Client: The target is a nucleotidyltransferase family protein from unclassified Demequina: MLDWDEVRARIVALGMGLDDVILMGSGPMLAHGLVDRIGDVDLVARGAAWRHAALCGSSEAGARGDQVVRLHGSVEVFSGWFGRPADEVFATASRVDGILVGSLEEVLAFKLVLGRPKDLPHIAILREAIRRSGTSFS

The starting antibody Fv is: VH: QVQLVQSGAEVKKPGASVKVSCKAFGYTLTSNFIHWVRQAPGQGLEWVGWIDPYNGETNYAQKFQGRVTMTRDTSISTAYMELSRLRSDDTAVYYCARQVYYGIIAKGPDYWGQGTMVTVSS VL: DIQMTQSPSSVSASVGDRVTIACRASQSIINYLNWYQQRPGKAPQLLIYAASTLHSGVPSRFSGSGSGTDFTLTINSLQPEDFATYYCQQYYLGHHTFGGGTKLEIK

Predicted starting complex, target first:
């Protein structure tokens, strides 16, 4: 389980252009301080950042034309996100401490579909965080 | 073209188990959840559960807890549903269906297999 | 589990009619609702997702509306091929449930 500083350090250490890498999965909750630690670092990369990741590890097929590279330190880099092109994911991203992160609305939508016991506390936290930021930029 | 092809019809006795397969074509199995839904003759649709083929995580309807096991073999692009301790009221057509995920606009199951008739009779 | 109550259980209508089918959730599901069409002997086919979004390839005479607990499927200008059973399905919070179905019979 990793805190925000550890996650940030691993992303920066990859040496990829930070404008072309976005933190997805549970990462946006961590970046916004909604959880204290996460188990995996899920990244989406585009362009040269994707090509860099593909040279650093073995790629395998993922969702609908997506590829995934599994790297050290529980880092996975995807060429897209559950069938969505990477550029669509980047369009709604925000930057936290120099790292692009996916929107909390997308994290919430994902957890609302899953509804696992571990997702229920996160759903409540996400709803509150999104409601508080509804008149401000995140 | 996306297609889900299920195994053939099964006839079982009460107390037995059945394992139905669902093979994915035209997309990567691990990219989408697979749902299992059943329909007894002349009845409506009943959700059994889902599996995430990427990591094997499952979620079962309360009614089936303890009797259903959903698995997958990613090397052959196939999902499975096994139902144990069969009863006559488990007689139904069993469908697999995939669910595609589109960020904020979540989408329910969109493509269905052809169905597998499971008949439980003494 | 979230219960889905679908009404009517059956409806008779003529070609060209407008038909409305209702679905009510026992608690808010926001817009996490599908509508399916099932023809006799066939698997269900998705018509509407997210309560109101038309699935690819579905004719524009089908529309969905509603949010929260109350949802409606509308078929404008009923065609012979629309003779089928229709189901709503909620997909909120990980456990899915279907409405009881509405059988559409052509007079």
């Amino acid at each position: 389980m990793l805190d925000w500083d550890e996650v940030r350090a691993r992303i920066v250490a990859l040496g990829m252009g930070l404008d072309d890498v976005i933190l997805m999965g549970s990462g946006p909750m961590l970046a916004h301080g909604l959880v204290d630690r996460i188990g995996d670092v899920d990244l989406v990369a585009r362009g040269a950042a994707w090509r860099h990741a593909a040279l650093c590890g073995s790629s395998e097929a993922g969702a609908r034309g997506d590829q995934v590279v599994r790297l050290h330190g529980s880092v996975e880099v995807f060429s897209g996100w559950f069938g969505r092109p990477a550029d669509e994911v980047f369009a709604t991203a925000s930057r936290v401490d120099g790292i692009l992160v996916g929107s909390l609305e997308e994290v919430l939508a994902f957890k609302l579909v899953l509804g696992r016991p571990k997702d229920l506390p996160h759903i409540a936290i996400l709803r509150e965080a999104i409601r508080r930021s509804g008149t401000s930029f995140s | 073209q996306v297609q889900l092809v299920q195994s053939g019809a099964e006839v079982k006795k009460p107390g037995a188990s059945v394992k139905v397969s669902c093979k994915a074509f035209g997309y990567t199995l691990t990219s989408n959840f697979i749902h299992w839904v059943r329909q007894a003759p002349g009845q409506g649709l009943e959700w059994v559960g889902w599996i995430d083929p990427y990591n094997g995580e499952t979620n079962y309807a309360q009614k089936f807890q303890g009797r259903v096991t959903m698995t997958r073999d990613t090397s052959i692009s196939t999902a499975y549903m096994e139902l144990s301790r069969l009863r006559s009221d488990d007689t139904a057509v069993y469908y697999c269906a995939r669910q595609v995920y589109y960020g904020i606009i979540a989408k329910g199951p969109d493509y269905w297999g052809q169905g597998t008739m499971v008949t439980v009779s003494s | 589990d979230i219960q889905m109550t679908q009404s009517p259980s059956s409806v008779s209508a003529s070609v060209g009619d407008r038909v409305t089918i209702a679905c009510r959730a026992s608690q808010s599901i926001i817009n996490y609702l599908n509508w399916y069409q099932q023809r006799p002997g066939k698997a269900p086919q998705l018509l509407i997702y997210a309560a109101s979004t038309l699935h690819s390839g579905v004719p524009s005479r089908f529309s969905g509306s509603g949010s929260g607990t109350d949802f409606t499927l509308t078929i404008n200008s009923l065609q012979p091929e629309d003779f089928a059973t229709y189901y709503c399905q909620q997909y909120y919070l990980g456990h899915h449930t279907f409405g009881g179905g509405t059988k559409l019979e052509i007079k």

Consultant: Every structure and outcome here reflects a computed view of the interface, not a lab result.

Client: Were the binder to carry H:Y54R/H:N59F/H:Y101F, numbered sequentially along each chain, how would it fare?

Consultant: It is predicted to be about level with the start, which remains the parent. Neither docks reliably, so no contacts explain this.

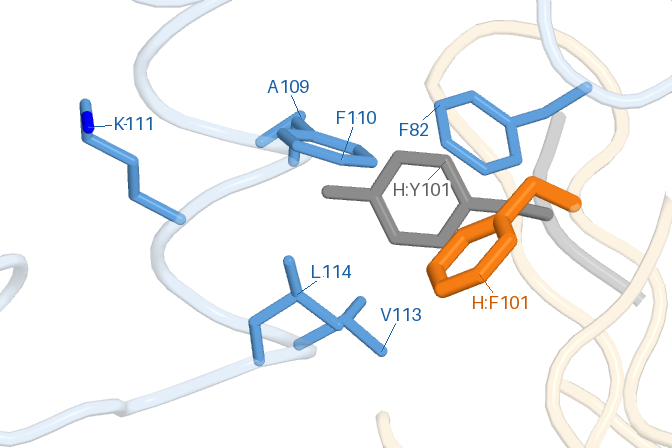
H:Y101F near target Phe82, Val113 and Leu114, with the old side chain gray, the new orange and target residues blue. In every panel, a dashed line is a polar contact in that particular model; a bond that most other predictions lack is treated as absent in the text.

Client: Does H:S31I/L:Y32F push predicted affinity up or down?

Consultant: Neither, it seems, so the parent stays. Heavy-chain H:Ile31 rests against Phe82, and light-chain L:Phe32 against Leu112 and Phe137 (unprefixed residues are the target's). The parent offers no dependable pose for comparison.

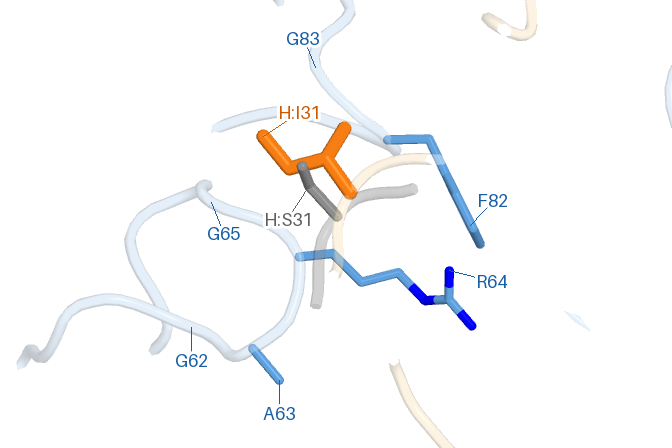
H:S31I with target Arg64, Gly65 and Phe82.

Client: How would you sort H:Y101F/H:K107L: stronger, weaker or unchanged?

Consultant: Far stronger, by prediction, and it becomes the parent. A defined pose emerges, with H:Phe101 in CDR-H3 against Arg64, Phe82 and Val113, while H:Leu107 makes no lasting contact. Shedding a hydroxyl and a charge may suit this largely nonpolar patch, but neither substitution can be credited alone.

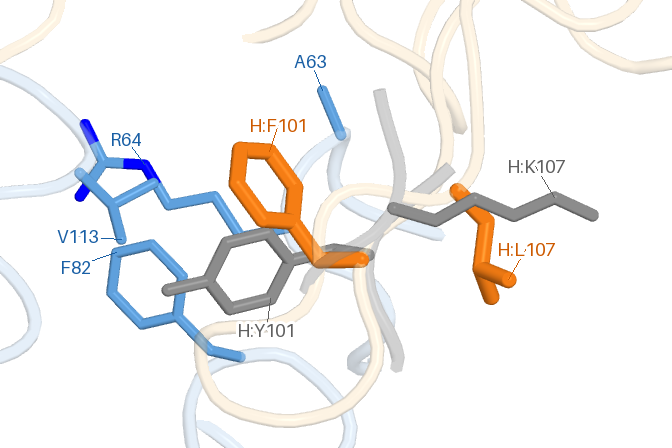
H:Y101F/H:K107L with target Arg64, Phe82 and Val113, the old binder overlaid on the new pose.

Client: Does H:W50V/H:N59Y strengthen the hold?

Consultant: No, modelled binding is far weaker, and the pose becomes uncertain. In the parent, which stays, H:Trp50 in CDR-H2 lies against Leu114 and Arg116, and H:Asn59 hydrogen-bonds to the backbone of Leu114 and Gly115. Valine probably leaves a gap, and tyrosine may crowd that target loop.

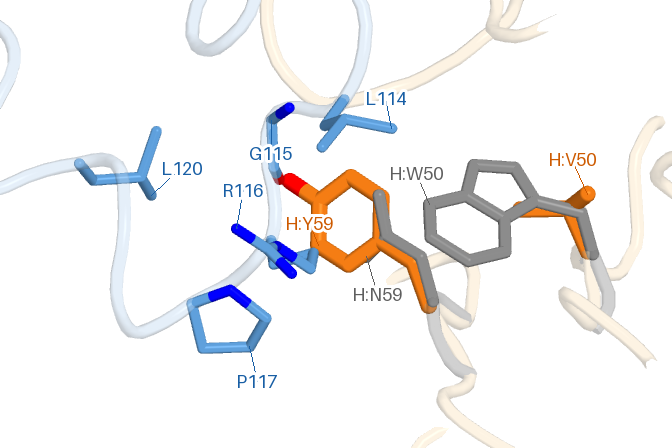
H:W50V/H:N59Y overlaid on the parent's pose, near target Leu114, Gly115 and Arg116.

Client: Would H:I104P/H:A106P/L:I30E compromise the hold?

Consultant: Unlikely; it is predicted to tighten, and this variant becomes the parent. H:Pro104 keeps isoleucine's contacts with Ala109 and Phe110, while H:Pro106 reaches Val113, where alanine had no regular partner. L:Ile30 only grazed Ser138, whereas L:Glu30 forms a salt bridge with Arg127. Elsewhere, H:Ser31 and H:Tyr102 gain hydrogen bonds as H:Thr30 loses some. A stiffer CDR-H3 and the charge pair could both contribute.

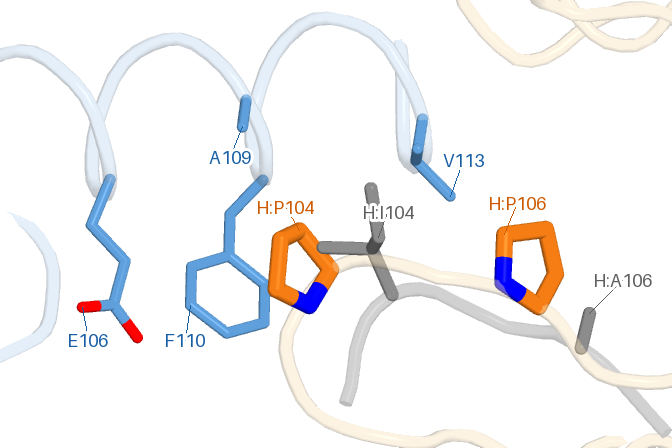
H:I104P/H:A106P with target Ala109, Phe110 and Val113.

Client: After H:T30K/H:P104W, does it bind more or less avidly?

Consultant: Less avidly, the prediction says, so the parent stands. H:Thr30 merely brushed the target; lysine pairs with Glu60 but sits near the positive Arg70. H:Trp104 adds Trp81, Phe82 and Glu106 to proline's contacts. Charge repulsion or lost loop rigidity may outweigh that extra packing.

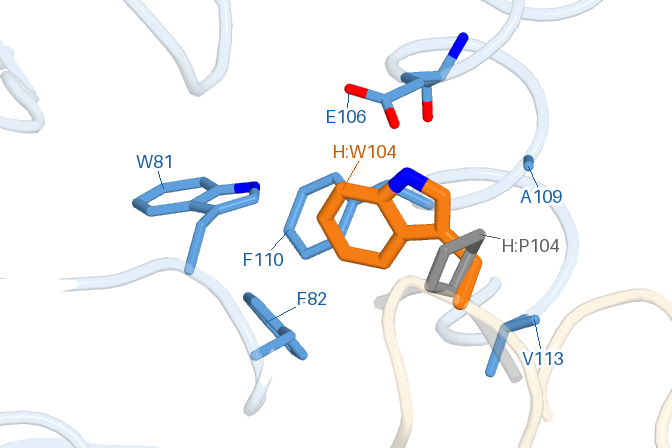
H:P104W with target Trp81, Phe82, Glu106 and Phe110.

Client: How would H:D52F/H:F101H fare against the parent?

Consultant: Far worse, as computed, and it is dropped. No reliable pose remains. The substitutions remove the carboxylate of H:Asp52, which paired with Arg64, and put a more polar ring where H:Phe101 met Phe82. Either could be responsible.

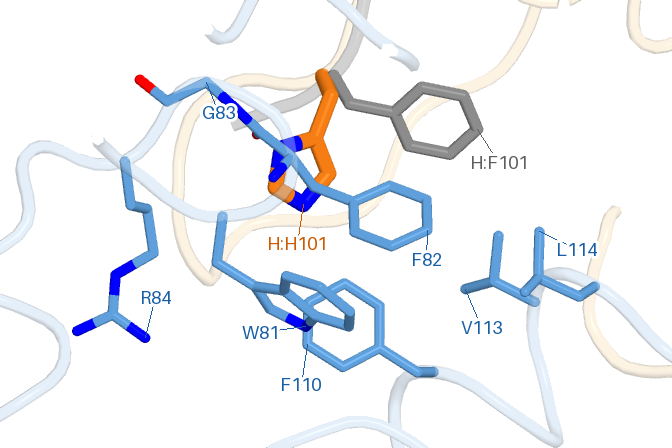
H:F101H overlaid on the parent's pose, near target Phe82, Val113 and Leu114.

Client: Which way does H:L107R/L:E30I/L:H95Q move affinity?

Consultant: Sharply down, in the prediction, so the parent stays. L:Ile30 gives up the Arg127 salt bridge and only skims Leu112. Neither H:107 nor L:95 has a steady partner before or after. Despite some new packing elsewhere, hydrogen bonds from H:Ser31 to Gly65, H:Tyr102 to Glu88 and H:Gly103 to Phe82 disappear. These polar losses plausibly matter more.

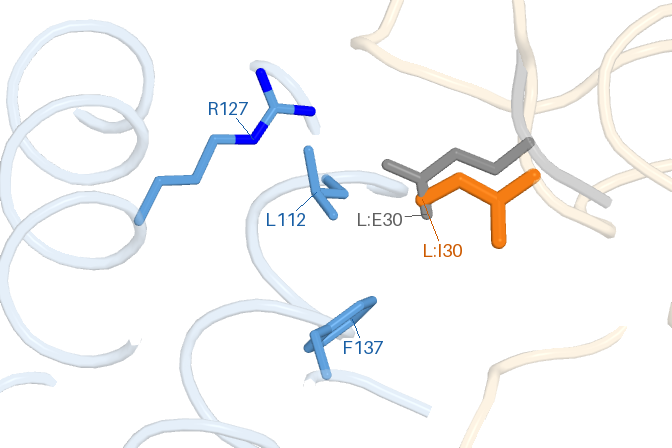
L:E30I with target Leu112, Arg127 and Phe137.

Client: Is H:D52R/L:E30D/L:Y92F a stronger binder, a weaker one or no different?

Consultant: It is predicted to be much weaker and is set aside, with no settled pose. Arginine puts a positive charge where H:Asp52 paired with Arg64. Arg127 may suffer twice: L:Asp30 has less reach than glutamate, and L:Phe92 lacks the hydroxyl that tyrosine offered for hydrogen bonding.

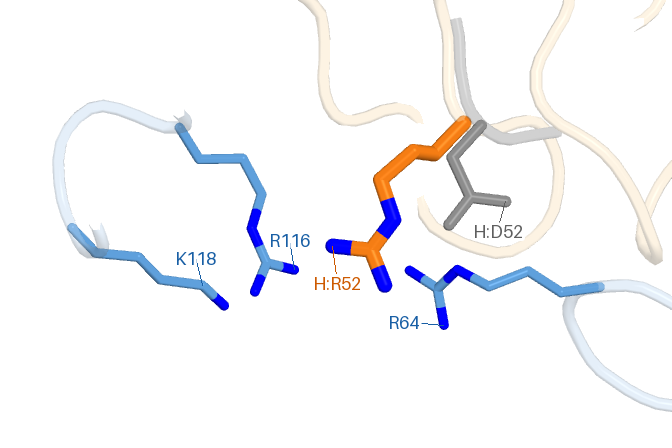
H:D52R overlaid on the parent's pose, near target Arg64, Arg116 and Lys118.

Client: Does H:P109L/L:H95Q strengthen the grip?

Consultant: Yes, predicted binding improves greatly, making this the parent. Neither position touches the target consistently, before or after, so direct contacts don't explain it. H:Phe101 gains packing with Val113, and H:Pro104 with Glu106, perhaps because CDR-H3 settles differently.

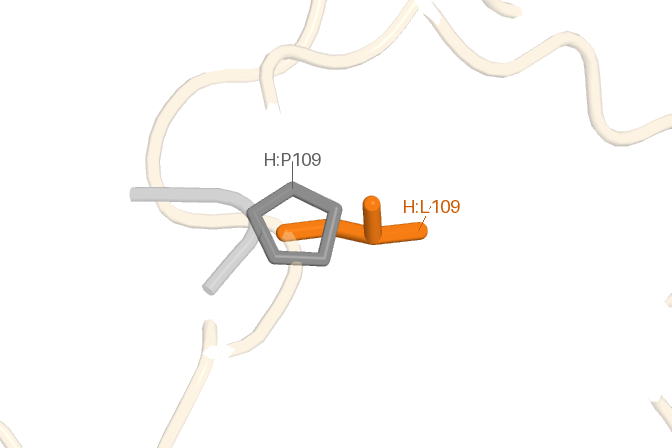
H:P109L, with no target residue near enough to draw.

Client: Is H:T28Y/H:Y54V likely to compromise the hold?

Consultant: Yes, severely, as modelled, so it isn't kept. H:Tyr54 lay against Ala63, Arg64 and Phe78 and hydrogen-bonded to Glu76; valine, short and lacking a hydroxyl, keeps none of that. H:Tyr28 only brushes Gly62, where threonine sat snugly, and H:Ser31 loses its backbone bonds to Gly62 and Gly65.

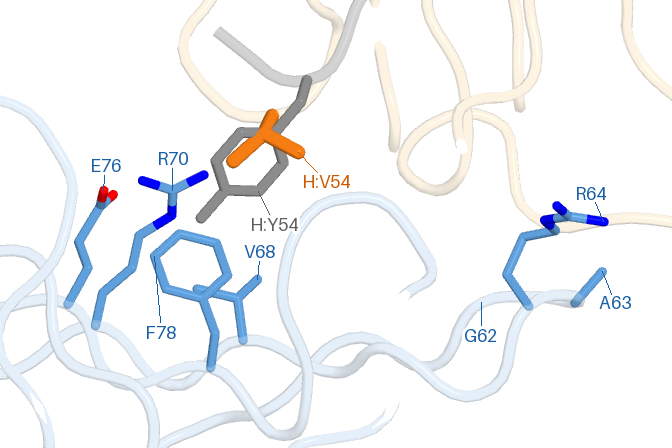
H:Y54V with target Ala63, Arg64, Glu76 and Phe78.

Client: With H:T30I/H:F101S/H:P106G, is binding more or less avid?

Consultant: Far less avid, by prediction, and the parent remains. H:Ile30 loses threonine's hydrogen bonds to the Gly62 and Arg64 backbone. H:Ser101 gives up the ring's contacts with Phe82, Val113 and Leu114, and H:Gly106 lets go of Val113. The smaller residues probably leave that hydrophobic patch poorly covered.

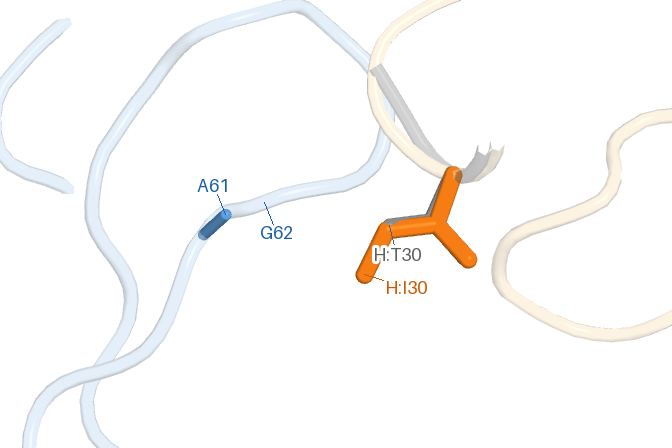
H:T30I with target Ala61 and Gly62.

Client: Were it to carry H:D52N/H:F101M/L:L93K, how would it compare?

Consultant: It is expected to fare far worse and is discarded. Its placement is uncertain, but the parent suggests reasons. Asparagine lacks the charge H:Asp52 offered Arg64, methionine replaces the flat ring against Phe82, and lysine brings charge where L:Leu93 nestled against Leu112.

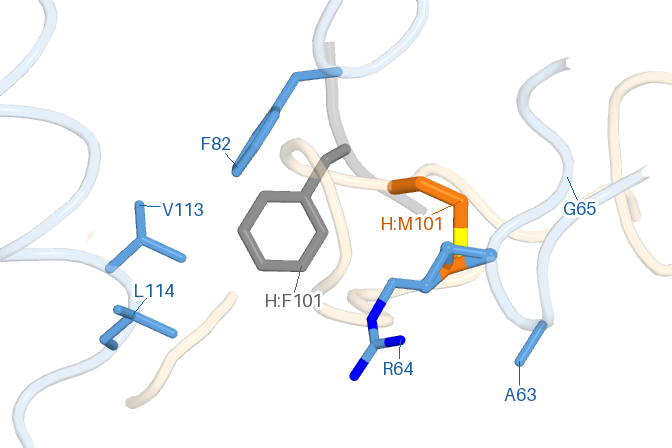
H:F101M with target Phe82, Val113 and Leu114.

Client: Would H:N55I/L:Y32D send affinity up or down?

Consultant: Steeply down, as computed, so the parent stays. The variant has no dependable pose. H:Asn55 hardly met Arg64, whereas L:Tyr32 covered Leu112 and Val113. A carboxylate there would probably be costly to bury, though its effect isn't isolated.

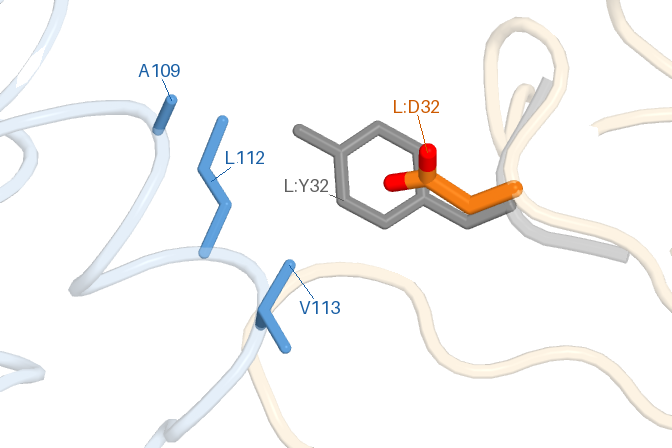
L:Y32D overlaid on the parent's pose, near target Ala109, Leu112 and Val113.

Client: Where does H:F33E/H:P106A/L:H96R belong: stronger, weaker or unchanged?

Consultant: Much weaker, by prediction, and it isn't adopted. H:Glu33 trades phenylalanine's packing against Phe82 and Leu114 for an Arg64 salt bridge and a backbone bond to Ala63. H:Ala106 loses Val113, whose backbone now bonds to L:Arg96; histidine had no steady partner. The bonds of H:Thr30 also slip from Gly62 and Arg64 to Ala61 and Ala63. The new polar contacts apparently fail to repay the lost packing.

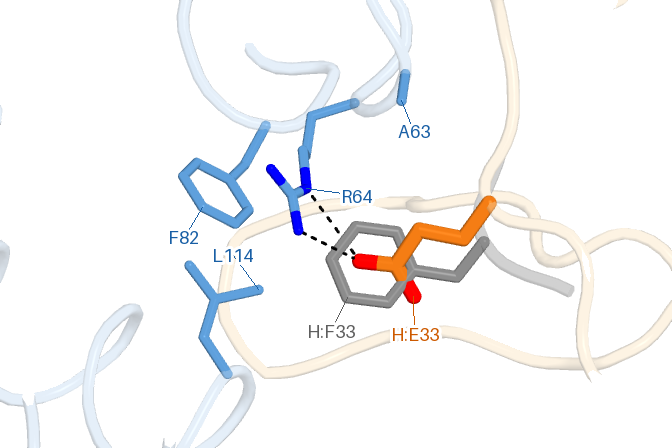
H:F33E with target Ala63, Arg64, Phe82 and Leu114.

Client: Which design comes out best overall?

Consultant: The one carrying H:Y101F/H:I104P/H:A106P/H:K107L/H:P109L/L:I30E/L:H95Q. It is predicted to be far better than the start, with a confidently modelled interface: VH: QVQLVQSGAEVKKPGASVKVSCKAFGYTLTSNFIHWVRQAPGQGLEWVGWIDPYNGETNYAQKFQGRVTMTRDTSISTAYMELSRLRSDDTAVYYCARQVFYGPIPLGLDYWGQGTMVTVSS VL: DIQMTQSPSSVSASVGDRVTIACRASQSIENYLNWYQQRPGKAPQLLIYAASTLHSGVPSRFSGSGSGTDFTLTINSLQPEDFATYYCQQYYLGQHTFGGGTKLEIK

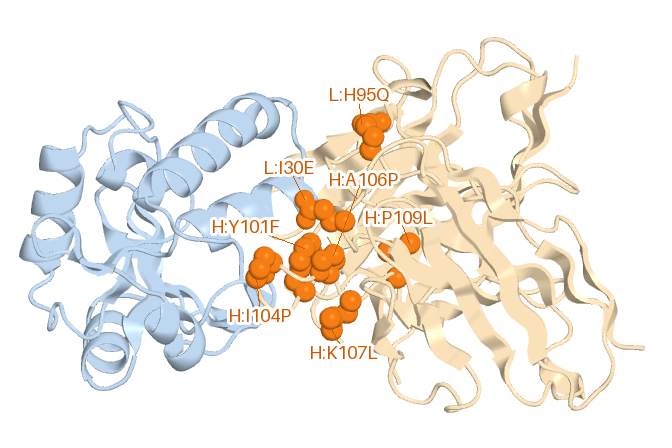
The final complex, with the target pale blue, the binder pale orange and side chains that differ from the start as orange spheres.

Client: What does this target want from a binder?

Consultant: The predictions favor nonpolar cover for Phe82 and the helix spanning Ala109 to Leu114: aromatic rings at H:33, H:50, H:101 and L:32, prolines at H:104 and H:106, and leucine at L:93. Leucines at H:107 and H:109 accompany the large gains and may act indirectly.

Around that core, they favor acids facing the target's bases: H:Asp52 with Arg64, H:Glu57 with Arg116 and Lys118, and L:Glu30 with Arg127. Tyrosines at H:54, H:102 and L:92 both pack and hydrogen-bond, while H:Thr30, H:Ser31 and H:Gly103 hold the target's backbone.

Because substitutions come in groups, single-position lessons are inferences. Still, the predictions argue against shrinking or charging the core residues, removing the acids at H:52 and L:30, or placing positive charge beside the target's arginines.